The target is a DOMON domain-containing protein from Cyanophyceae: MAKKVVGIHLVCRQRLRVEELGNGKFKSGHWKIAESSANTAQYLALHESKNQPSYKQGIIEKWERSSERPDRIIFYVKATDEQKEWVGGGTGEKGYLWSDE

The starting binder is a 124-residue nanobody: EVQLVESGGGVVQPGRSLRLSCAASGFTLSDNNVHWVRQAPGKGLEWIGNIGTRGITDYNPSLKSLVTISRDDSTNTLYLQMNSLRAEDTAIYYCARVNEDYDDEDDYLAGVSWGKGTLVTVSS

Predicted starting complex, target first:
């Protein structure tokens, strides 16, 4: 079976890319994320740094392209309470949880 | 041109209150998610809170009981009300907006529009 991204972890310093929408929902963007990853991801987790658990996380309900940067994505997220530990072994500030093979 | 100008800082005694202002030009505050952040001497940036396009505020949990963010759309001005000021609240205070073309693989503050800041000194 082909692997797919099921979770997206992003470093989002100073909460600068989080906007509360009310009713337990928030949005976060304008992230440079591949559409294939955005299409399969189930959750988003936002971290101040890779060595801290997420401060904001939840189930992705939808995404859209940024109006002024169509190569960027805005996630719409139903917040959950369970903090996530960072996932991803790369050097960048994006991490992906992949499905099993 | 996007500009943010903070004002209202100064020397204030502990226990007092202070209201800071951020005059915005080149964009409409109510169409943007805008933030207050601060930097104490020798420290990194600390996020205070924000107000979004729906008027919903969010705050740093450690500061929530001490601060209130509001805006006046008729003057395009953002406010930070601070109460019960303490010596550790001495800092330069900035208002900030994130530009949509920010690239998070560079400097994490790249793509943020800042003012020059306003200094608050809490001194006995």
């Amino acid at each position: 079976m082909a692997k797919k991204v099921v979770g997206i972890h992003l470093v989002c310093r100073q909460r600068l890319r989080v906007e509360e929408l009310g009713n337990g929902k928030f949005k976060s963007g304008h992230w440079k994320i591949a559409e294939s990853s955005a299409n399969t991801a189930q959750y988003l987790a936002l971290h101040e740094s890779k060595n801290q658990p997420s401060y904001k996380q939840g189930i992705i309900e939808k995404w859209e392209r940024s109006s002024e940067r169509p190569d960027r994505i805005i996630f719409y997220v139903k917040a959950t309470d369970e903090q996530k530990e960072w996932v991803g072994g790369g050097t960048g500030e994006k991490g992906y949880l992949w499905s099993d093979e | 041109e996007v500009q943010l100008v903070e004002s209202g800082g100064g020397v204030v005694q502990p226990g007092r209150s202070l209201r800071l202002s951020c005059a915005a030009s080149g964009f409409t505050l109510s169409d943007n998610n805008v933030h207050w952040v601060r930097q104490a001497p020798g420290k990194g940036l600390e996020w205070i809170g924000n107000i979004g396009t729906r008027g919903i505020t969010d705050y740093n949990p450690s500061l929530k009981s001490l601060v209130t963010i509001s805006r006046d759309d008729s003057t395009n001005t953002l406010y930070l009300q601070m109460n019960s000021l303490r010596a550790e609240d001495t800092a330069i205070y900035y208002c900030a907006r994130v530009n949509e073309d920010y690239d998070d693989e560079d400097d994490y503050l790249a793509g943020v529009s800042w003012g020059k800041g306003t200094l608050v000194t809490v001194s006995s």

The site centers on the target's R13 to L21, a loop running into a strand, with neighboring residues such as H30, R69 and R72 adding to the surface. The nanobody meets it with all three CDR loops and some framework. Numbering is sequential along each chain, not by an antibody scheme. Every structure here is predicted, and every change in binding is computed rather than measured. Each mutant is compared with the baseline, the best design so far.

What does L109Q do to a CDR3 leucine that has no consistent contact with the target? The calculation favors it, and it becomes the baseline. Q109 rests against the target's R13, and binder E100 gains a salt bridge to target R17, though two backbone hydrogen bonds go elsewhere. A polar side chain may suit this arginine-rich loop better.

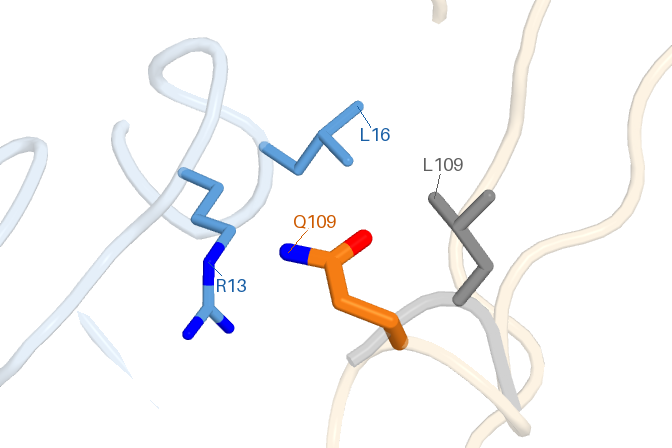
L109Q near target R13 and L16, with the old side chain gray, the new one orange and target residues blue. Dashes in these pictures mark polar contacts in a single prediction; the discussion ignores those that don't recur across predictions.

In CDR2, N50 hydrogen-bonds to the backbone of the target's V18, so how does N50F fare? It is strongly disfavored, and no reliable bound structure emerges. Phenylalanine cannot make that bond and is probably too bulky here.

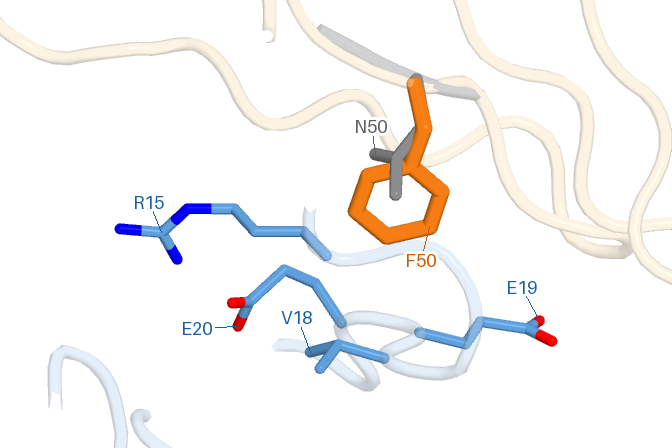
N50F laid onto the earlier design's pose, with target R15, V18, E19 and E20.

What about T53L, at a CDR2 threonine that hydrogen-bonds to target E19 through both backbone and side chain? The calculation disfavors it heavily. Leucine keeps only the backbone bond, suggesting that the glutamate needs a polar partner.

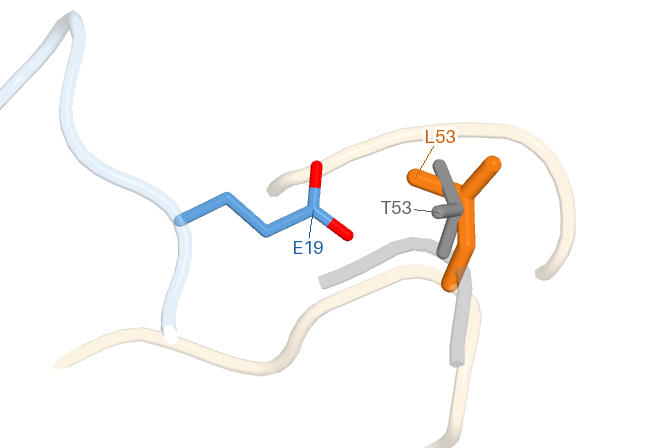
T53L beside target E19.

Does it matter if E105D shortens a CDR3 side chain lying against the target's K32? The calculation is essentially indifferent, so E105 stays. The aspartate forms salt bridges with target K32 and R72 but also approaches target D71, whose negative charge may cancel the gain.

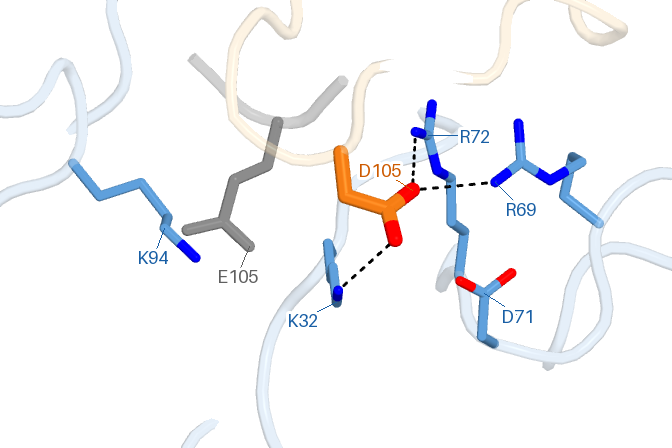
E105D among target K32, D71 and R72.

What happens when Q109Y puts a ring in place of the glutamine touching target R13? This mutant is favored and takes over as the baseline. Y109 hydrogen-bonds to the target's Q14 and contacts its L16, while binder Y108 gains a bond to the backbone of target R13. Tyrosine plausibly fits because it offers both a hydrophobic face and a polar tip.

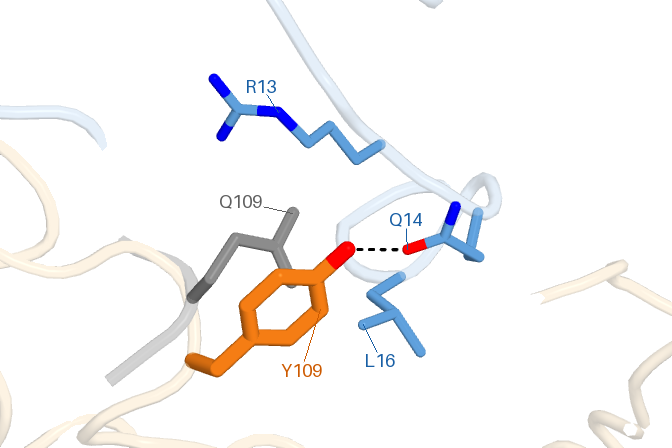
Q109Y with target R13, Q14 and L16.

How does T53R compare with the threonine and its two hydrogen bonds to target E19? It comes out about level and is not kept. Arginine retains the backbone bond and forms a salt bridge with E19, a benefit perhaps offset by the target's positive K27 nearby.

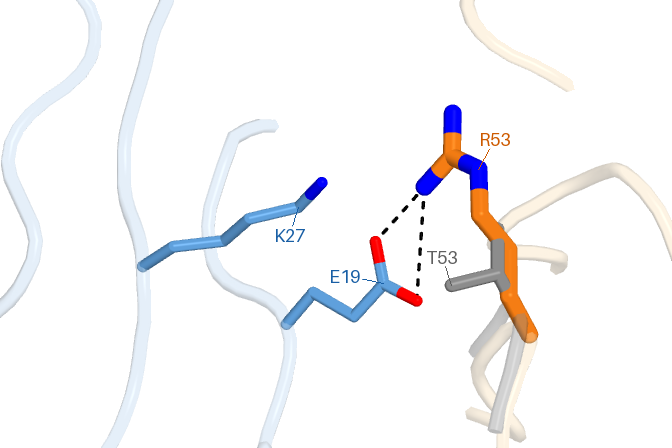
T53R with target E19 and K27.

CDR2's G52 only grazes the target's E19, so what comes of G52Y? The substitution is sharply disfavored, and the nanobody can no longer be placed with confidence. There is probably no room for a ring so close to the target strand.

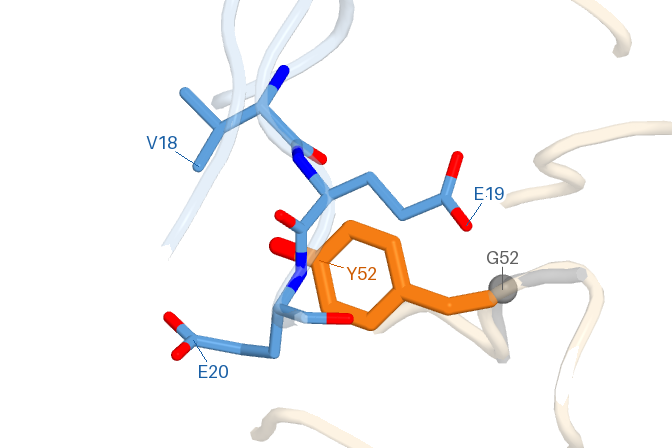
G52Y laid onto the earlier design's pose, with target V18, E19 and E20.

What does D58E change, given that this CDR2 aspartate sits against the target's similarly charged E20? The calculation has no real preference, and D58 remains. The longer side chain makes salt bridges with target R15 and K56 but is still next to E20, so the likely repulsion persists.

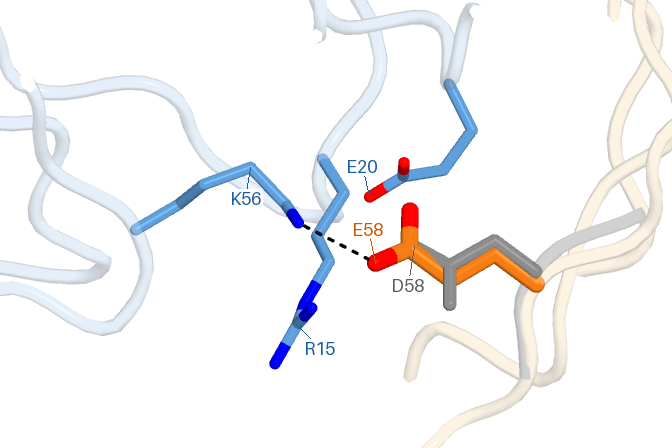
D58E with target R15, E20 and K56.

And H35M, at a CDR1 histidine that both touches target L16 and hydrogen-bonds to its backbone? This one is disfavored. Methionine still touches the leucine but loses the bond, and binder N50 loses its own to target V18. The histidine seems to help align the nanobody along the target's backbone.

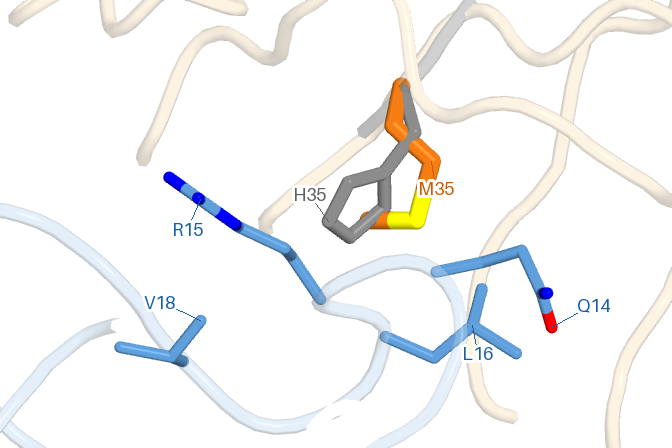
H35M with target Q14, R15, L16 and V18.

CDR3's Y108 lies against target C12, R13 and L16 and bonds to the backbone of R13, so where does Y108W land? It is disfavored by a wide margin. Tryptophan keeps contact with R13 and L16 but gives up C12 and the hydrogen bond, and binder Y109 loses its bond to target Q14. The larger ring may unsettle both positions.

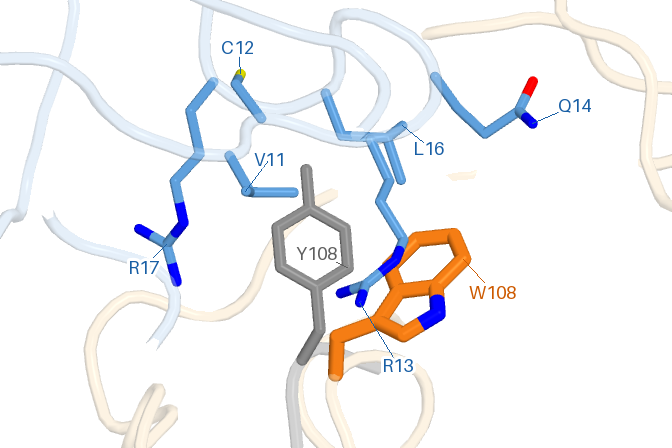
Y108W with target C12, R13, Q14 and L16.

What is the effect of V98P, at a CDR3 valine resting on the target's L16? The calculation favors the proline, which joins the baseline. P98 touches both L16 and R17 on the target. Binder N99 gains a backbone hydrogen bond to that arginine, and binder E100 bonds to the backbone of target R69. Proline restricts the chain, so it may hold the loop in a shape that suits the site.

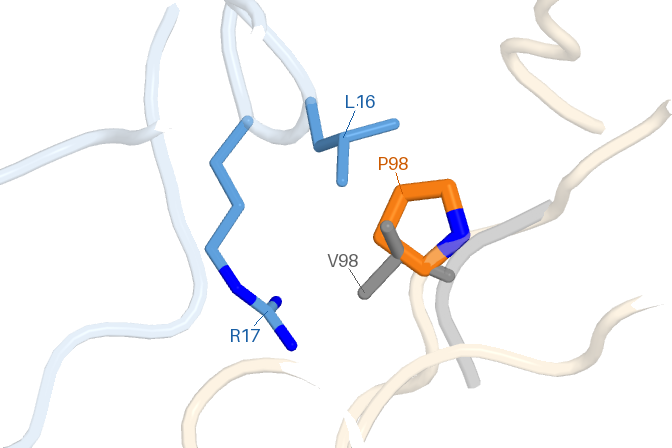
V98P with target L16 and R17.

How about I56F, enlarging a CDR2 side chain that meets target E20 and L21? The mutant is disfavored. The ring keeps both contacts and adds target G22, but binder E100 loses its bonds to the backbone of target E68 and R69. The local contacts don't explain the result, though the cost may lie in those CDR3 losses.

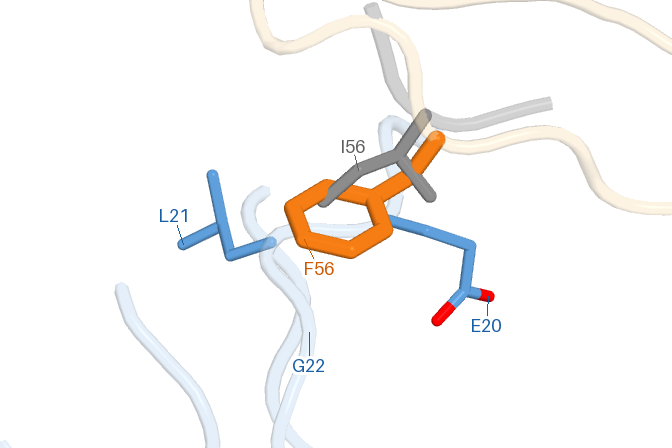
I56F with target E20, L21 and G22.

With P98 in place and T53 still bonded to target E19, how does T53R do? On this baseline the calculation disfavors it. Arginine again pairs with E19 near target K27, but now binder H35 loses its bond to target L16, and P98 loses touch with target R17. The cost of a substitution apparently depends on the rest of the design.

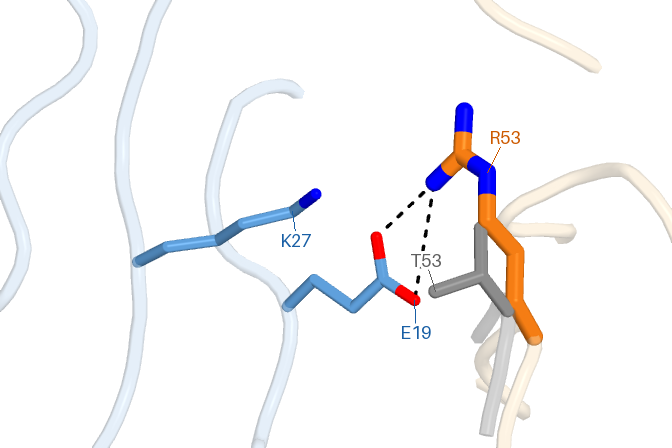
T53R beside target E19 and K27.

What follows from G111Y, at a CDR3 glycine whose backbone hydrogen-bonds to the target's R17? It is heavily disfavored, with no trustworthy model of the complex. A large side chain likely blocks the close approach that this bond requires.

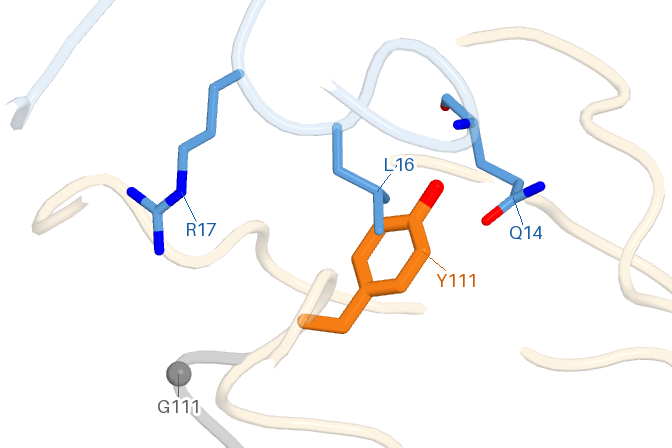
G111Y laid onto the earlier design's pose, with target Q14, L16 and R17.

Next door, V112 just brushes target L16, so what does V112I bring? It is neither favored nor disfavored, and valine stays. Isoleucine makes fuller contact with the leucine, which may add little because several binder residues already surround it.

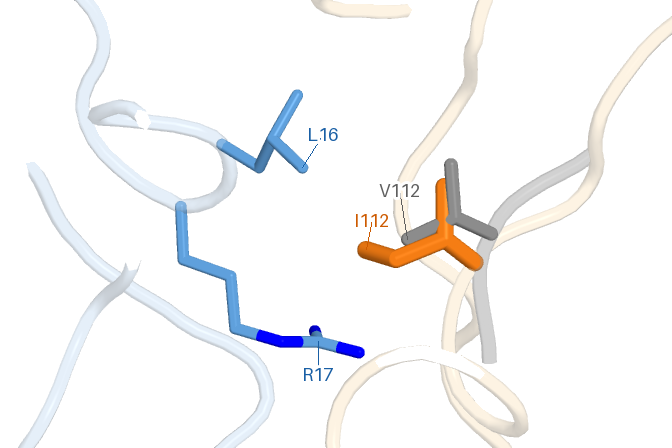
V112I with target L16 and R17.

How does G111W, replacing the glycine bonded to target R17, turn out? The calculation strongly disfavors it. Tryptophan makes only glancing contact with target R17 and R72, the backbone bond is gone, and binder E100 loses its bonds to target E68 and R69. As with tyrosine, bulk is the probable trouble.

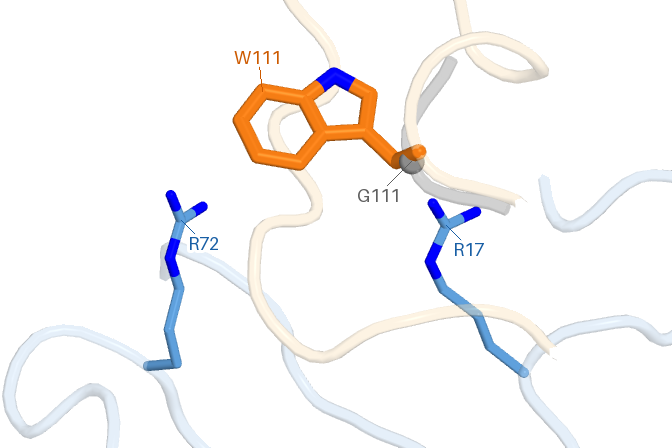
G111W with target R17 and R72.

What if G52N gives a modest polar side chain to the glycine that skims target E19? The result is strongly disfavored. Asparagine hydrogen-bonds to E19 and to the backbone of target E20, but binder T53 loses both its bonds to E19, and binder H35 its bond to target L16. The new bonds seem to displace more valuable ones, again suggesting a tight space.

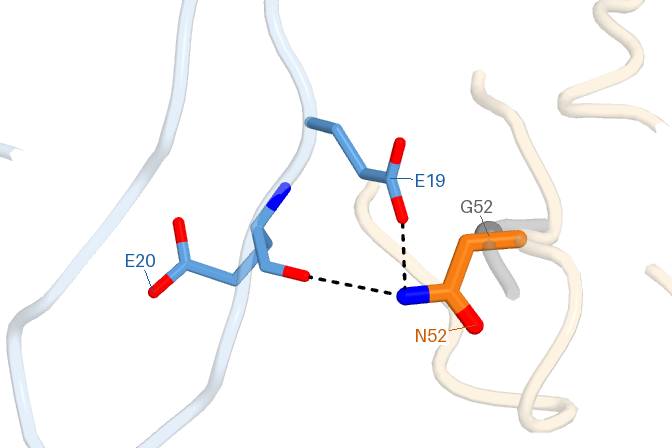
G52N with target E19 and E20.

CDR3's Y102 leans on target R17 and W31 while its backbone bonds to target R72, so what does Y102Q do? The calculation disfavors it severely. Glutamine has none of those contacts, only a backbone bond to target R69. The ring's broad face is likely what suits the flat arginine and tryptophan groups.

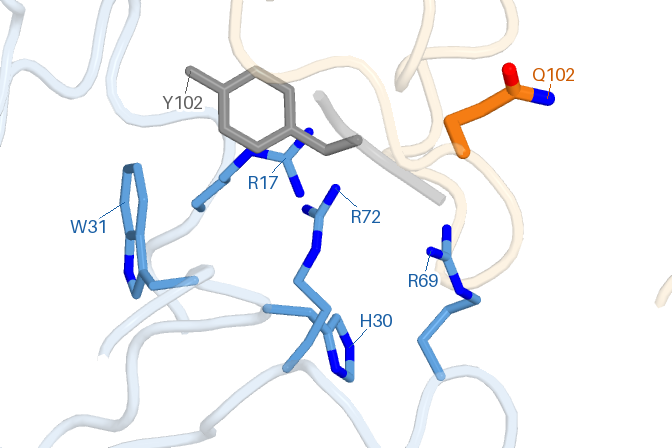
Y102Q with target R17, W31, R69 and R72.

What about Y108V, shrinking the tyrosine that spans target C12, R13 and L16? It is greatly disfavored. Valine reaches only R13 and makes no hydrogen bond. Taken with the tryptophan mutant, this suggests that the position needs tyrosine's combination of reach and hydroxyl.

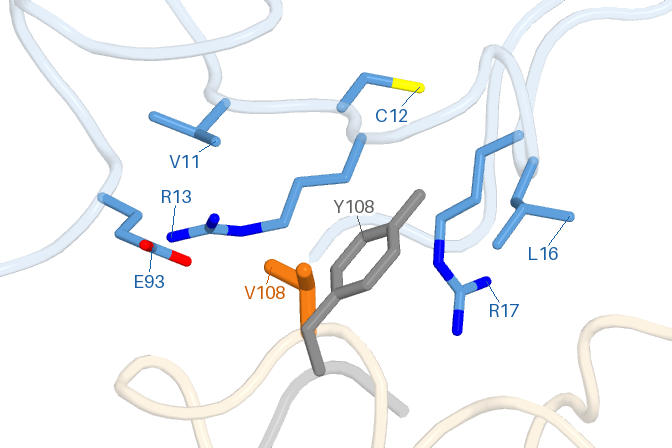
Y108V with target C12, R13 and L16.

The best design carries V98P and L109Y, the latter reached by way of glutamine. The calculation strongly favors it over the start, and its interface is confidently predicted.

Its sequence is: EVQLVESGGGVVQPGRSLRLSCAASGFTLSDNNVHWVRQAPGKGLEWIGNIGTRGITDYNPSLKSLVTISRDDSTNTLYLQMNSLRAEDTAIYYCARPNEDYDDEDDYYAGVSWGKGTLVTVSS

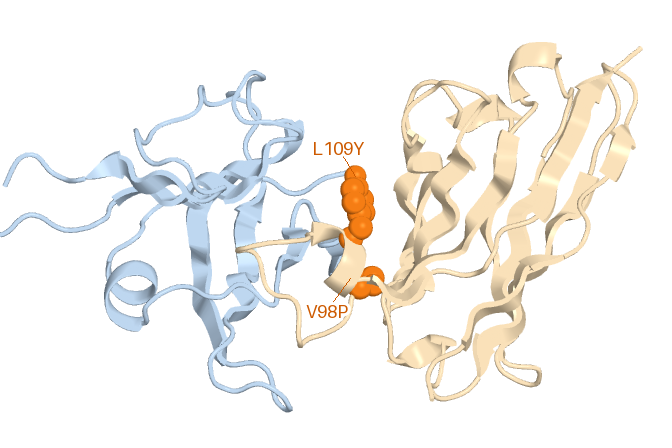
The whole final complex, with the target pale blue, the binder pale orange and the side chains that differ from the start as orange spheres.

Against this target, the predictions favor a binder that follows the backbone of the central loop and strand closely. On the nanobody, that means compact hydrogen-bonding side chains at H35, N50 and T53, and glycine at 52 and 111, where space appears scarce. In CDR3 they favor proline at 98 and tyrosines at 102, 108 and 109, the first against target R17 and W31 and the other two over the target loop from C12 to L16.

They argue against trading those hydrogen bonds for hydrophobic side chains, filling in the glycines, enlarging binder I56, or replacing binder Y102 or Y108. Extra salt bridges from binder positions 53, 58 and 105 bring no predicted gain in binding, so any new contact has to be weighed against nearby like charges and the contacts it displaces.